The target is a Clp R domain-containing protein from Gammaproteobacteria: MFNRIRLRYRDMRTVSKLIAGADKQASLLGEEKPGAEHFVLSALNLEDGTAKRAFERLGADSGKFQAAVEKQYSEALSHIGMDPPSLDIQPEPIETTKTFQESQASGQDLMKKLFALKQQDKQHPLLGAHVLCAVADMQHGEVSRAFRVMGIKPEQLIRCAREEIHGDLT

The starting design was a 63-residue minibinder: MSIKELLRIFIEELSKAFPGLTPEEIYERVKSGEIDENNIPNLSYVSIWIIMKVKKLIKEEEQ

The predicted pose of the binder on its target:
């Protein structure tokens, strides 16, 4: 009982750090509101290290996830028929190129999934690997495209993430 | 720390999103479903998480 209440307070601090990091990642990519891809980038920077280690268990380079997200941003611009300007005038950062609603919707979905996962796993603190569990079954969007580019199978990523959450020390 | 103290802390944080409401009003509106993470446009992600948490804590207190 006492430990579960303390975990709930600690979990709120972790969620705040996740959101702050996701906001930073979105801003660096010219987005106003973070989506699920920015939350994965934020989870990779958490002090607990579990998201990064889940990628390592899978044999994947977590740095390539960041590159894949950046590449998809570039490709989205090309898909809408806009050539990158060849002039010295750079377009303004595209804070609304991805629709504000698309980024907000994936971020809201992630928050609800993360909360649901934590309710099913009350004895463990909220960790970066929980974010990977929450996004691994997403069928569409930037996270699923980045995983496809990296050759990541969602089932394998979830397994690696759960091993980090449960602290198998064998 | 008690469930009531934890509720007070989270409701105080949530009050930043509802500056015209007292903590008691926020509690009652979350309990009734008037404040719900799906019903209010433009909620911050922090507010979404806190609303879901307060809903769960209210149910635990009522056990």
């Amino acid at each position: 009982m006492f430990n579960r209440i303390r975990l709930r307070y600690r979990d709120m601090r972790t969620v705040s750090k996740l959101i702050a990091g996701a906001d930073k990642q979105a801003s660096l990519l010219g987005e106003e509101k973070p989506g699920a891809e920015h939350f994965v980038l934020s989870a990779l920077n958490l002090e607990d290290g579990t998201a990064k280690r889940a990628f390592e268990r899978l044999g994947a380079d977590s740095g390539k996830f960041q590159a894949a997200v950046e590449k998809q941003y570039s490709e989205a611009l090309s898909h809408i028929g806009m050539d990158p300007p060849s002039l010295d005038i750079q377009p303004e950062p595209i804070e609304t190129t991805k629709t504000f609603q698309e980024s907000q919707a994936s971020g809201q979905d992630l928050m609800k999934k993360l909360f649901a996962l934590k309710q099913q796993d009350k004895q463990h603190p909220l960790l970066g690997a929980h974010v990977l569990c929450a996004v691994a079954d997403m069928q569409h969007g930037e996270v699923s495209r980045a995983f496809r580019v990296m050759g990541i199978k969602p089932e394998q990523l979830i397994r690696c993430a759960r091993e980090e959450i449960h602290g198998d020390l064998t | 720390m008690s469930i009531k103290e934890l509720l007070r802390i989270f409701i105080e944080e949530l009050s930043k999103a509802f500056p015209g409401l007292t903590p008691e009003e926020i509690y009652e509106r979350v309990k009734s479903g008037e404040i719900d993470e799906n019903n209010i446009p433009n909620l911050s992600y922090v507010s979404i998480w806190i609303i879901m948490k307060v809903k769960k804590l209210i149910k635990e207190e009522e056990q």

The site was mostly helical. One stretch of the target presented Ile5, Arg8, Tyr9 and Met12 to the binder's first helix. The binder's third helix lay across a largely hydrophobic surface that included target Ile19, Phe39, Met111 and Phe115, with positive charges at Arg8 and Lys112. All the structures and binding effects here are predictions, not measurements, and may be mistaken.

Each round edited the parent sequence, meaning the best design up to that point. The first edit, E37A, ranked far lower and was dropped. Glu37, in a binder loop, had only grazed target Lys112, yet with alanine the binder could not be placed reliably. Lost charge attraction may have contributed, but so light a contact hardly explains so large an effect.

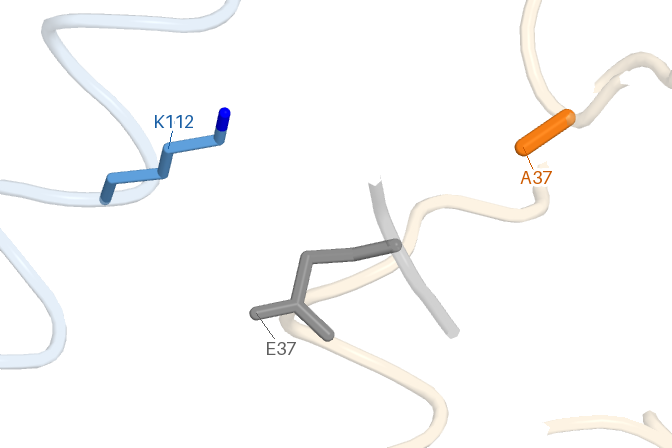
E37A laid onto the earlier pose near target Lys112, with the old side chain gray, the new one orange and the target blue. These views use one predicted model apiece and draw its polar contacts as dashes; the text counts only contacts that most of the models share.

With N42T, the modelled interaction got weaker, and the parent sequence stayed. The binder's loop asparagine had brushed target Gln104, whereas threonine found no lasting contact. Its shorter, branched side chain may have suited the loop less well.

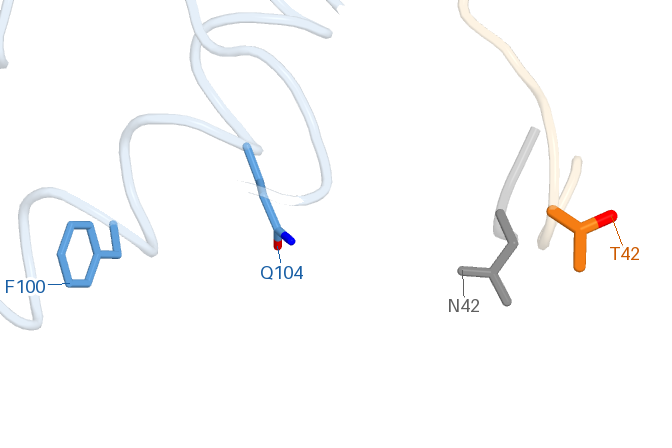
N42T, shown with target Phe100 and Gln104.

Round three paired V46L with K56E, and predicted affinity increased greatly. Both edits, in the binder's third helix, were carried forward. Leu46 rested against target Ile19 as valine had, while Glu56 kept the lysine's contact with target Phe115 but lost Gln119. Nearby, binder Tyr45 gained a hydrogen bond to the backbone of target Ser103, and binder Trp49 traded target Met12, Met111 and Leu126 for Lys118. Leucine may fill its space better, and removing a lysine may ease repulsion from this positive part of the target. Neither edit can be credited alone.

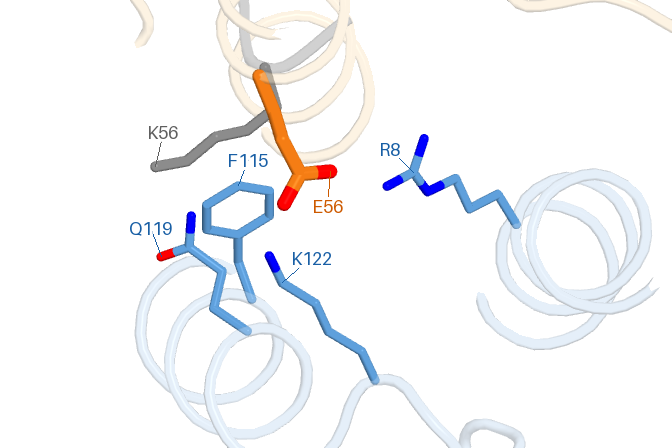
K56E among target Arg8, Phe115, Gln119 and Lys122.

S2F and Y45K together ranked far lower, leaving no dependable pose. Binder Ser2 had scarcely reached target Ile5. Binder Tyr45, however, had nestled among target Ile19, Lys33, Pro34, Phe39, Gly107, Gln108 and Met111 while hydrogen bonding to the target backbone. Tyrosine suits such a pocket because it combines a broad ring with a polar tip. Replacing it with a flexible, charged lysine was probably the costlier of the two discarded edits.

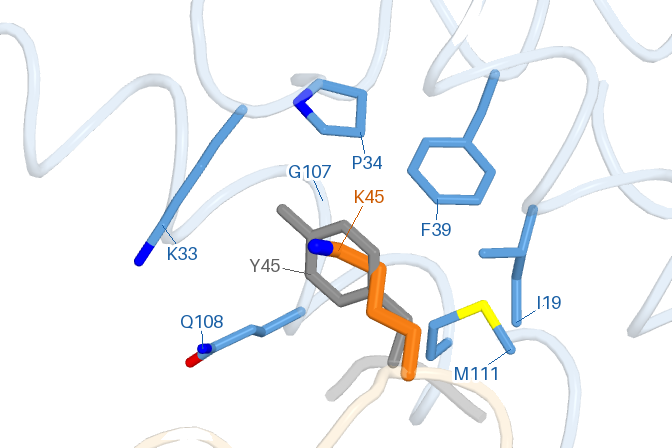
Y45K with target residues including Ile19, Pro34, Phe39 and Met111.

Next came Y45Q with M52Y, and the modelled interaction got much weaker. Again no reliable pose emerged, and neither edit was kept. Glutamine can form hydrogen bonds but has no ring to fill the pocket. Binder Met52 had lain against target Lys112 and Phe115, where a stiffer, bulkier tyrosine might also fit poorly.

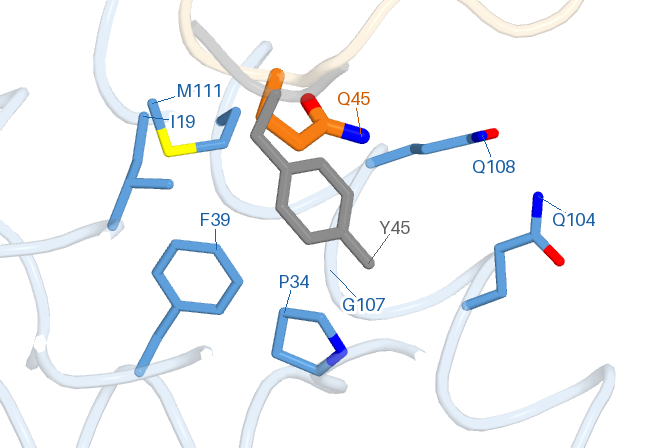
Y45Q with target residues including Pro34, Phe39, Gln108 and Met111.

In round six, S2T plus I3R ranked higher and became the parent sequence. Binder Thr2 skimmed target Ile5 just as serine had. At the start of the first helix, Arg3 replaced an isoleucine that hardly met the target, and it sat near target Arg8, a like charge that would ordinarily repel it. These contacts do not explain the gain, although binder Met1 now also reached target Tyr9.

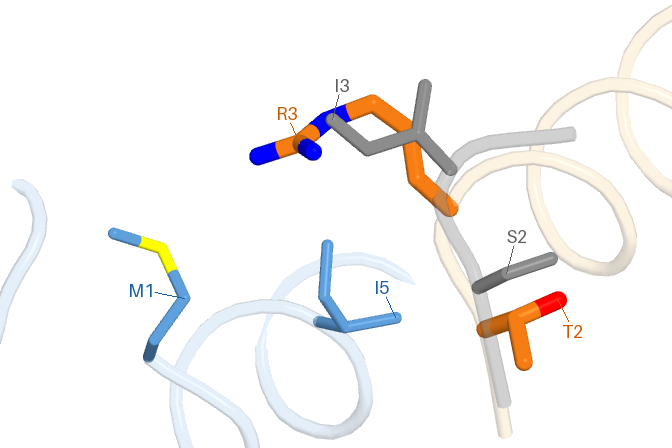
I3R and S2T beside target Met1 and Ile5.

Predicted affinity decreased with M1V and K53T, so both were set aside. Binder Val1 held on to target Ile5 but lacked methionine's contact with Tyr9, which binder Ile9 also lost. In the third helix, Thr53 only grazed target Phe115, where lysine had packed against it. Both edits shortened a side chain, suggesting that reach mattered at one or both positions.

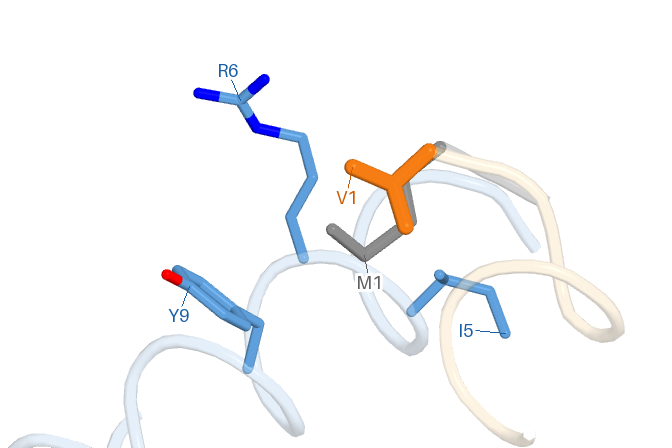
M1V near target Ile5, Arg6 and Tyr9.

The variant carrying I48K and M52K ranked far lower and went no further. In the third helix, Ile48 had leaned on target Gln108, and Met52 on target Lys112 and Phe115. Neither lysine made a stable contact, and the binder took a different pose. Swapping hydrophobic side chains for positive ones near target Lys112 likely cost packing and added repulsion.

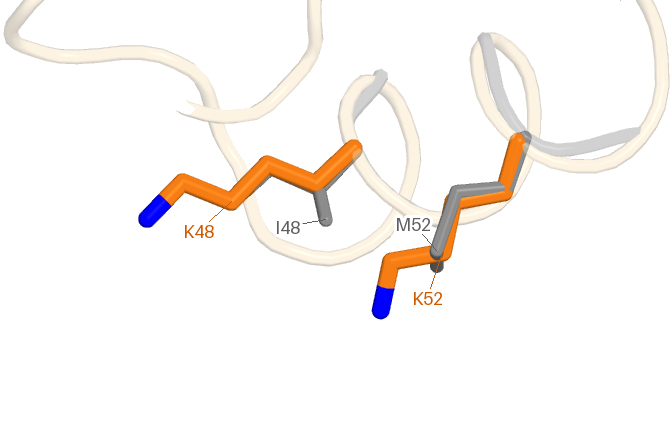
M52K and I48K, with the old binder laid onto the new pose.

Round nine combined L6V and F10R, and predicted affinity decreased sharply. Both positions face the target from the first helix. Leu6 had fitted among target Ile5, Arg8 and Tyr9, but the shorter valine held none of them. Phe10 had covered target Arg8 and Met12, while arginine retained only Met12. New contacts along the third helix evidently did not compensate for the thinner packing, and the parent sequence stood.

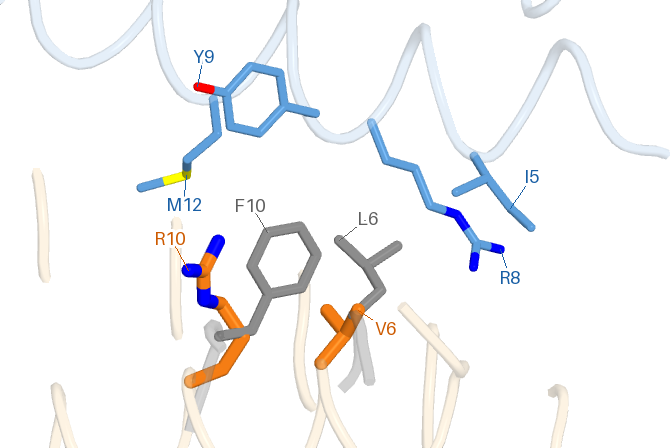
F10R and L6V with target Ile5, Arg8, Tyr9 and Met12.

M1D with I48D made the modelled interaction much weaker and was also rejected. Binder Met1 had touched target Ile5 and Tyr9, and binder Ile48 had touched target Gln108, but the variant had no trustworthy pose. Aspartate is short and costly to pull out of water, which could make it a poor substitute at either position.

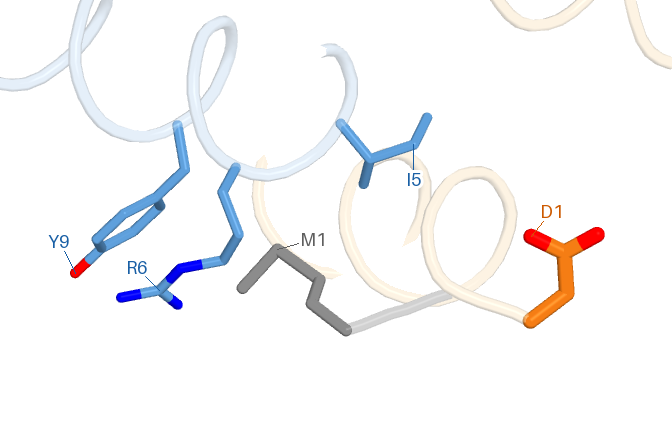
M1D laid onto the earlier pose, near target Ile5, Arg6 and Tyr9.

On its own, R3Y ranked lower. Tyrosine removed the like-charge pairing with target Arg8 but made only a glancing contact with target Ile5. Elsewhere, binder Lys53 came near target Arg8, and binder Glu60 gained a salt bridge to target Arg4. These mixed changes offer no clear reason for the result, and the binder kept Arg3.

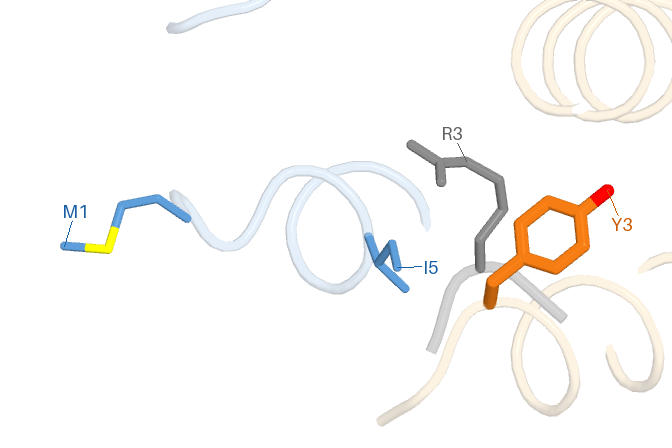
R3Y beside target Met1 and Ile5.

Round twelve applied L46V and E56K, and predicted affinity decreased steeply. This reversed round three and left no reliable pose. In the parent sequence, Leu46 met target Ile19, and Glu56 by now formed a salt bridge with target Arg8 while touching Phe115. Lysine could turn that attraction into repulsion, though the smaller valine may share responsibility. Leu46 and Glu56 stayed.

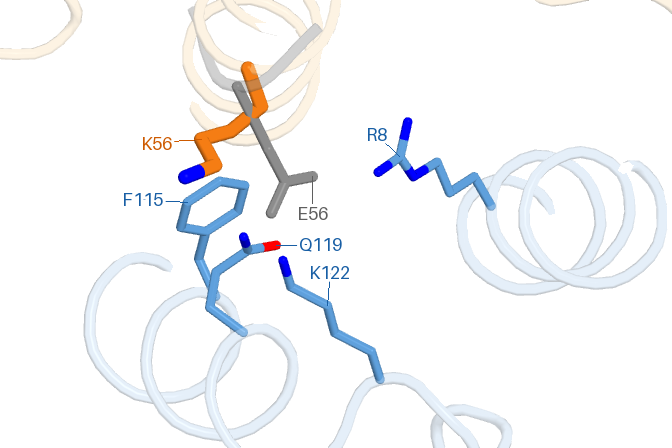
E56K among target Arg8, Phe115, Gln119 and Lys122.

With K53E, the modelled interaction got stronger, and the edit joined the parent sequence. Lys53, in the third helix, had rested on target Phe115. Glutamate preserved that contact and added packing and a salt bridge with target Arg8, while binder Glu56 picked up target Gln119. The new attraction apparently outweighed the closeness of the target's negative Asp11.

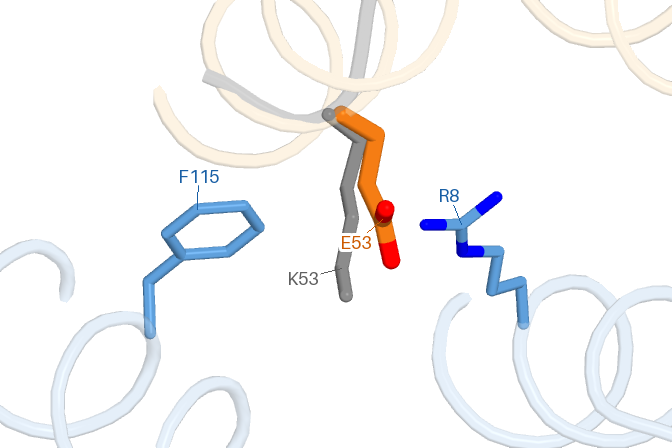
K53E with target Arg8 and Phe115.

E56S left predicted affinity about the same and was not adopted. Binder Glu56 had packed against target Phe115 and Gln119, whereas serine hydrogen bonded to target Arg8 and Gln119. With Glu53 in place, the binder seemed not to need a negative charge at position 56.

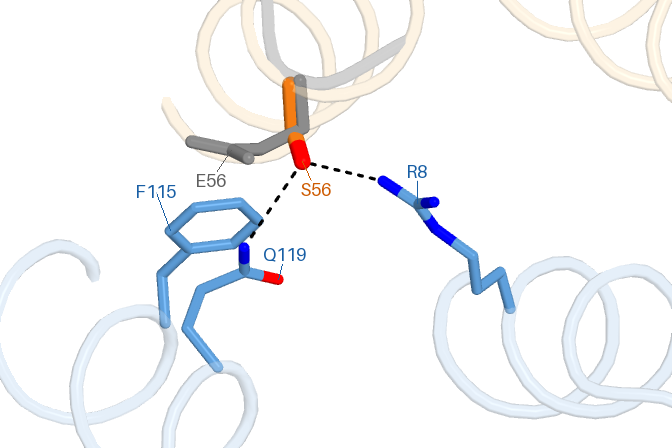
E56S with target Arg8, Phe115 and Gln119.

I9V and E60M together ranked about level with the parent sequence, which was retained. In the first helix, valine met target Tyr9 as isoleucine had. In the third, Met60 gave up glutamate's salt bridge to target Arg8 and merely brushed Ile5. That bridge may have been dispensable because binder Glu53 also paired with Arg8.

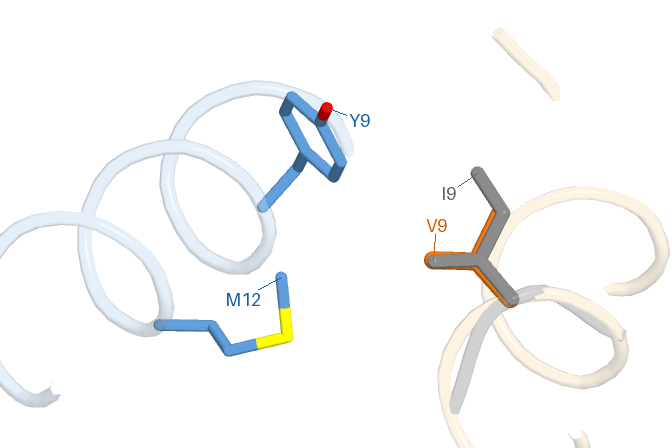
I9V near target Tyr9 and Met12.

The modelled interaction got weaker with M1E, so methionine remained. It had lain against target Ile5 and Tyr9, while glutamate found no steady partner. Even this loop at the binder's tip appeared to contribute hydrophobic packing.

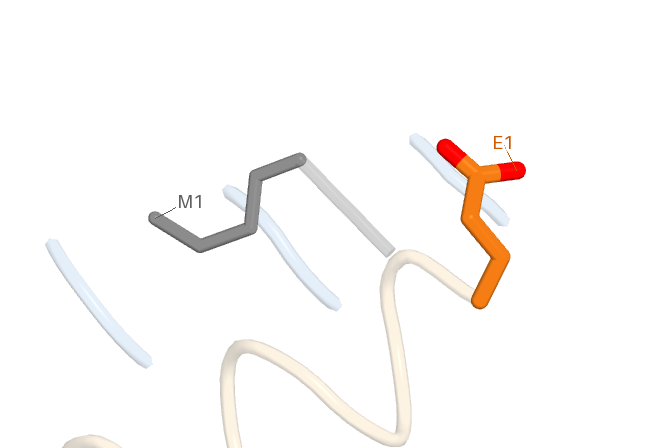
M1E, with the old binder laid onto the new pose.

L6K ranked far lower and was discarded. Of leucine's contacts with target Ile5, Arg8 and Tyr9, lysine kept only Ile5. This single edit showed that binder position 6 mattered in its own right, plausibly because leucine packs there without bringing a positive charge toward target Arg8.

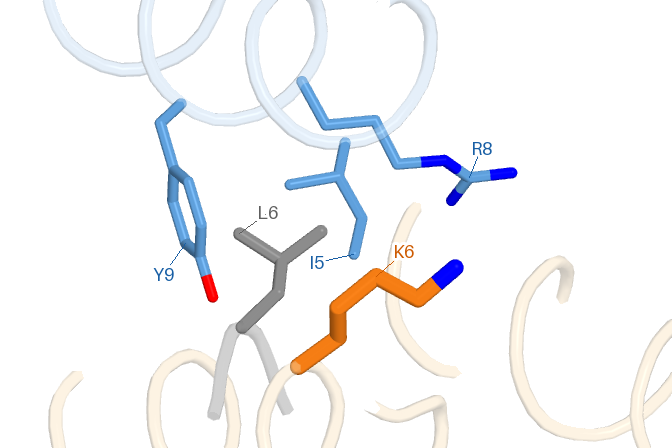
L6K with target Ile5, Arg8 and Tyr9.

The best design overall carried S2T, I3R, V46L, K53E and K56E, had a confidently predicted interface and ranked far higher than the start: MTRKELLRIFIEELSKAFPGLTPEEIYERVKSGEIDENNIPNLSYLSIWIIMEVKELIKEEEQ

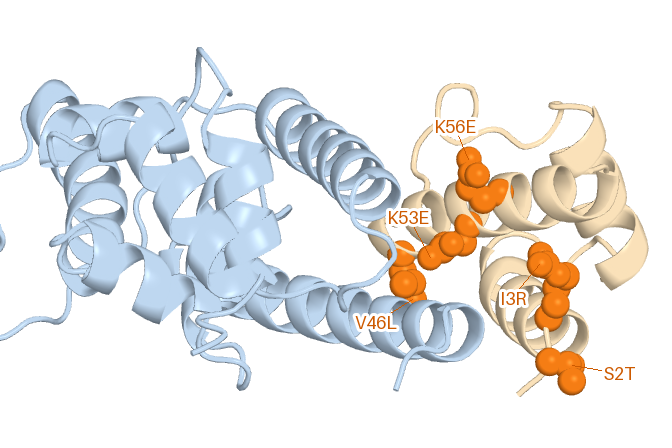
The final complex, with the target pale blue, the binder pale orange and side chains that differ from the start as orange spheres.

The predictions favor a binder that packs against this target with both its first and third helices. At the front of the chain, that means leucine at position 6 and a long hydrophobic side chain at position 1, both against target Ile5 and Tyr9, and probably phenylalanine at 10 over target Met12. In the third helix, they favor Tyr45 in the pocket by target Pro34 and Phe39, supported by hydrophobic Leu46, Ile48 and Met52, although these were only edited in pairs. Binder Trp49 and Ile50 also lay in the interface but were never varied.

For charge, the predictions favor glutamate at binder position 53, facing target Arg8, and glutamate or serine at 56, with more apparent freedom at 9 and 60. They also favor keeping binder Arg3, Glu37 and Asn42, whose value was hard to see from their contacts. The main things to avoid are charged or shortened replacements for the central packing residues, and lysines along the third helix where it faces the target's own positive charges.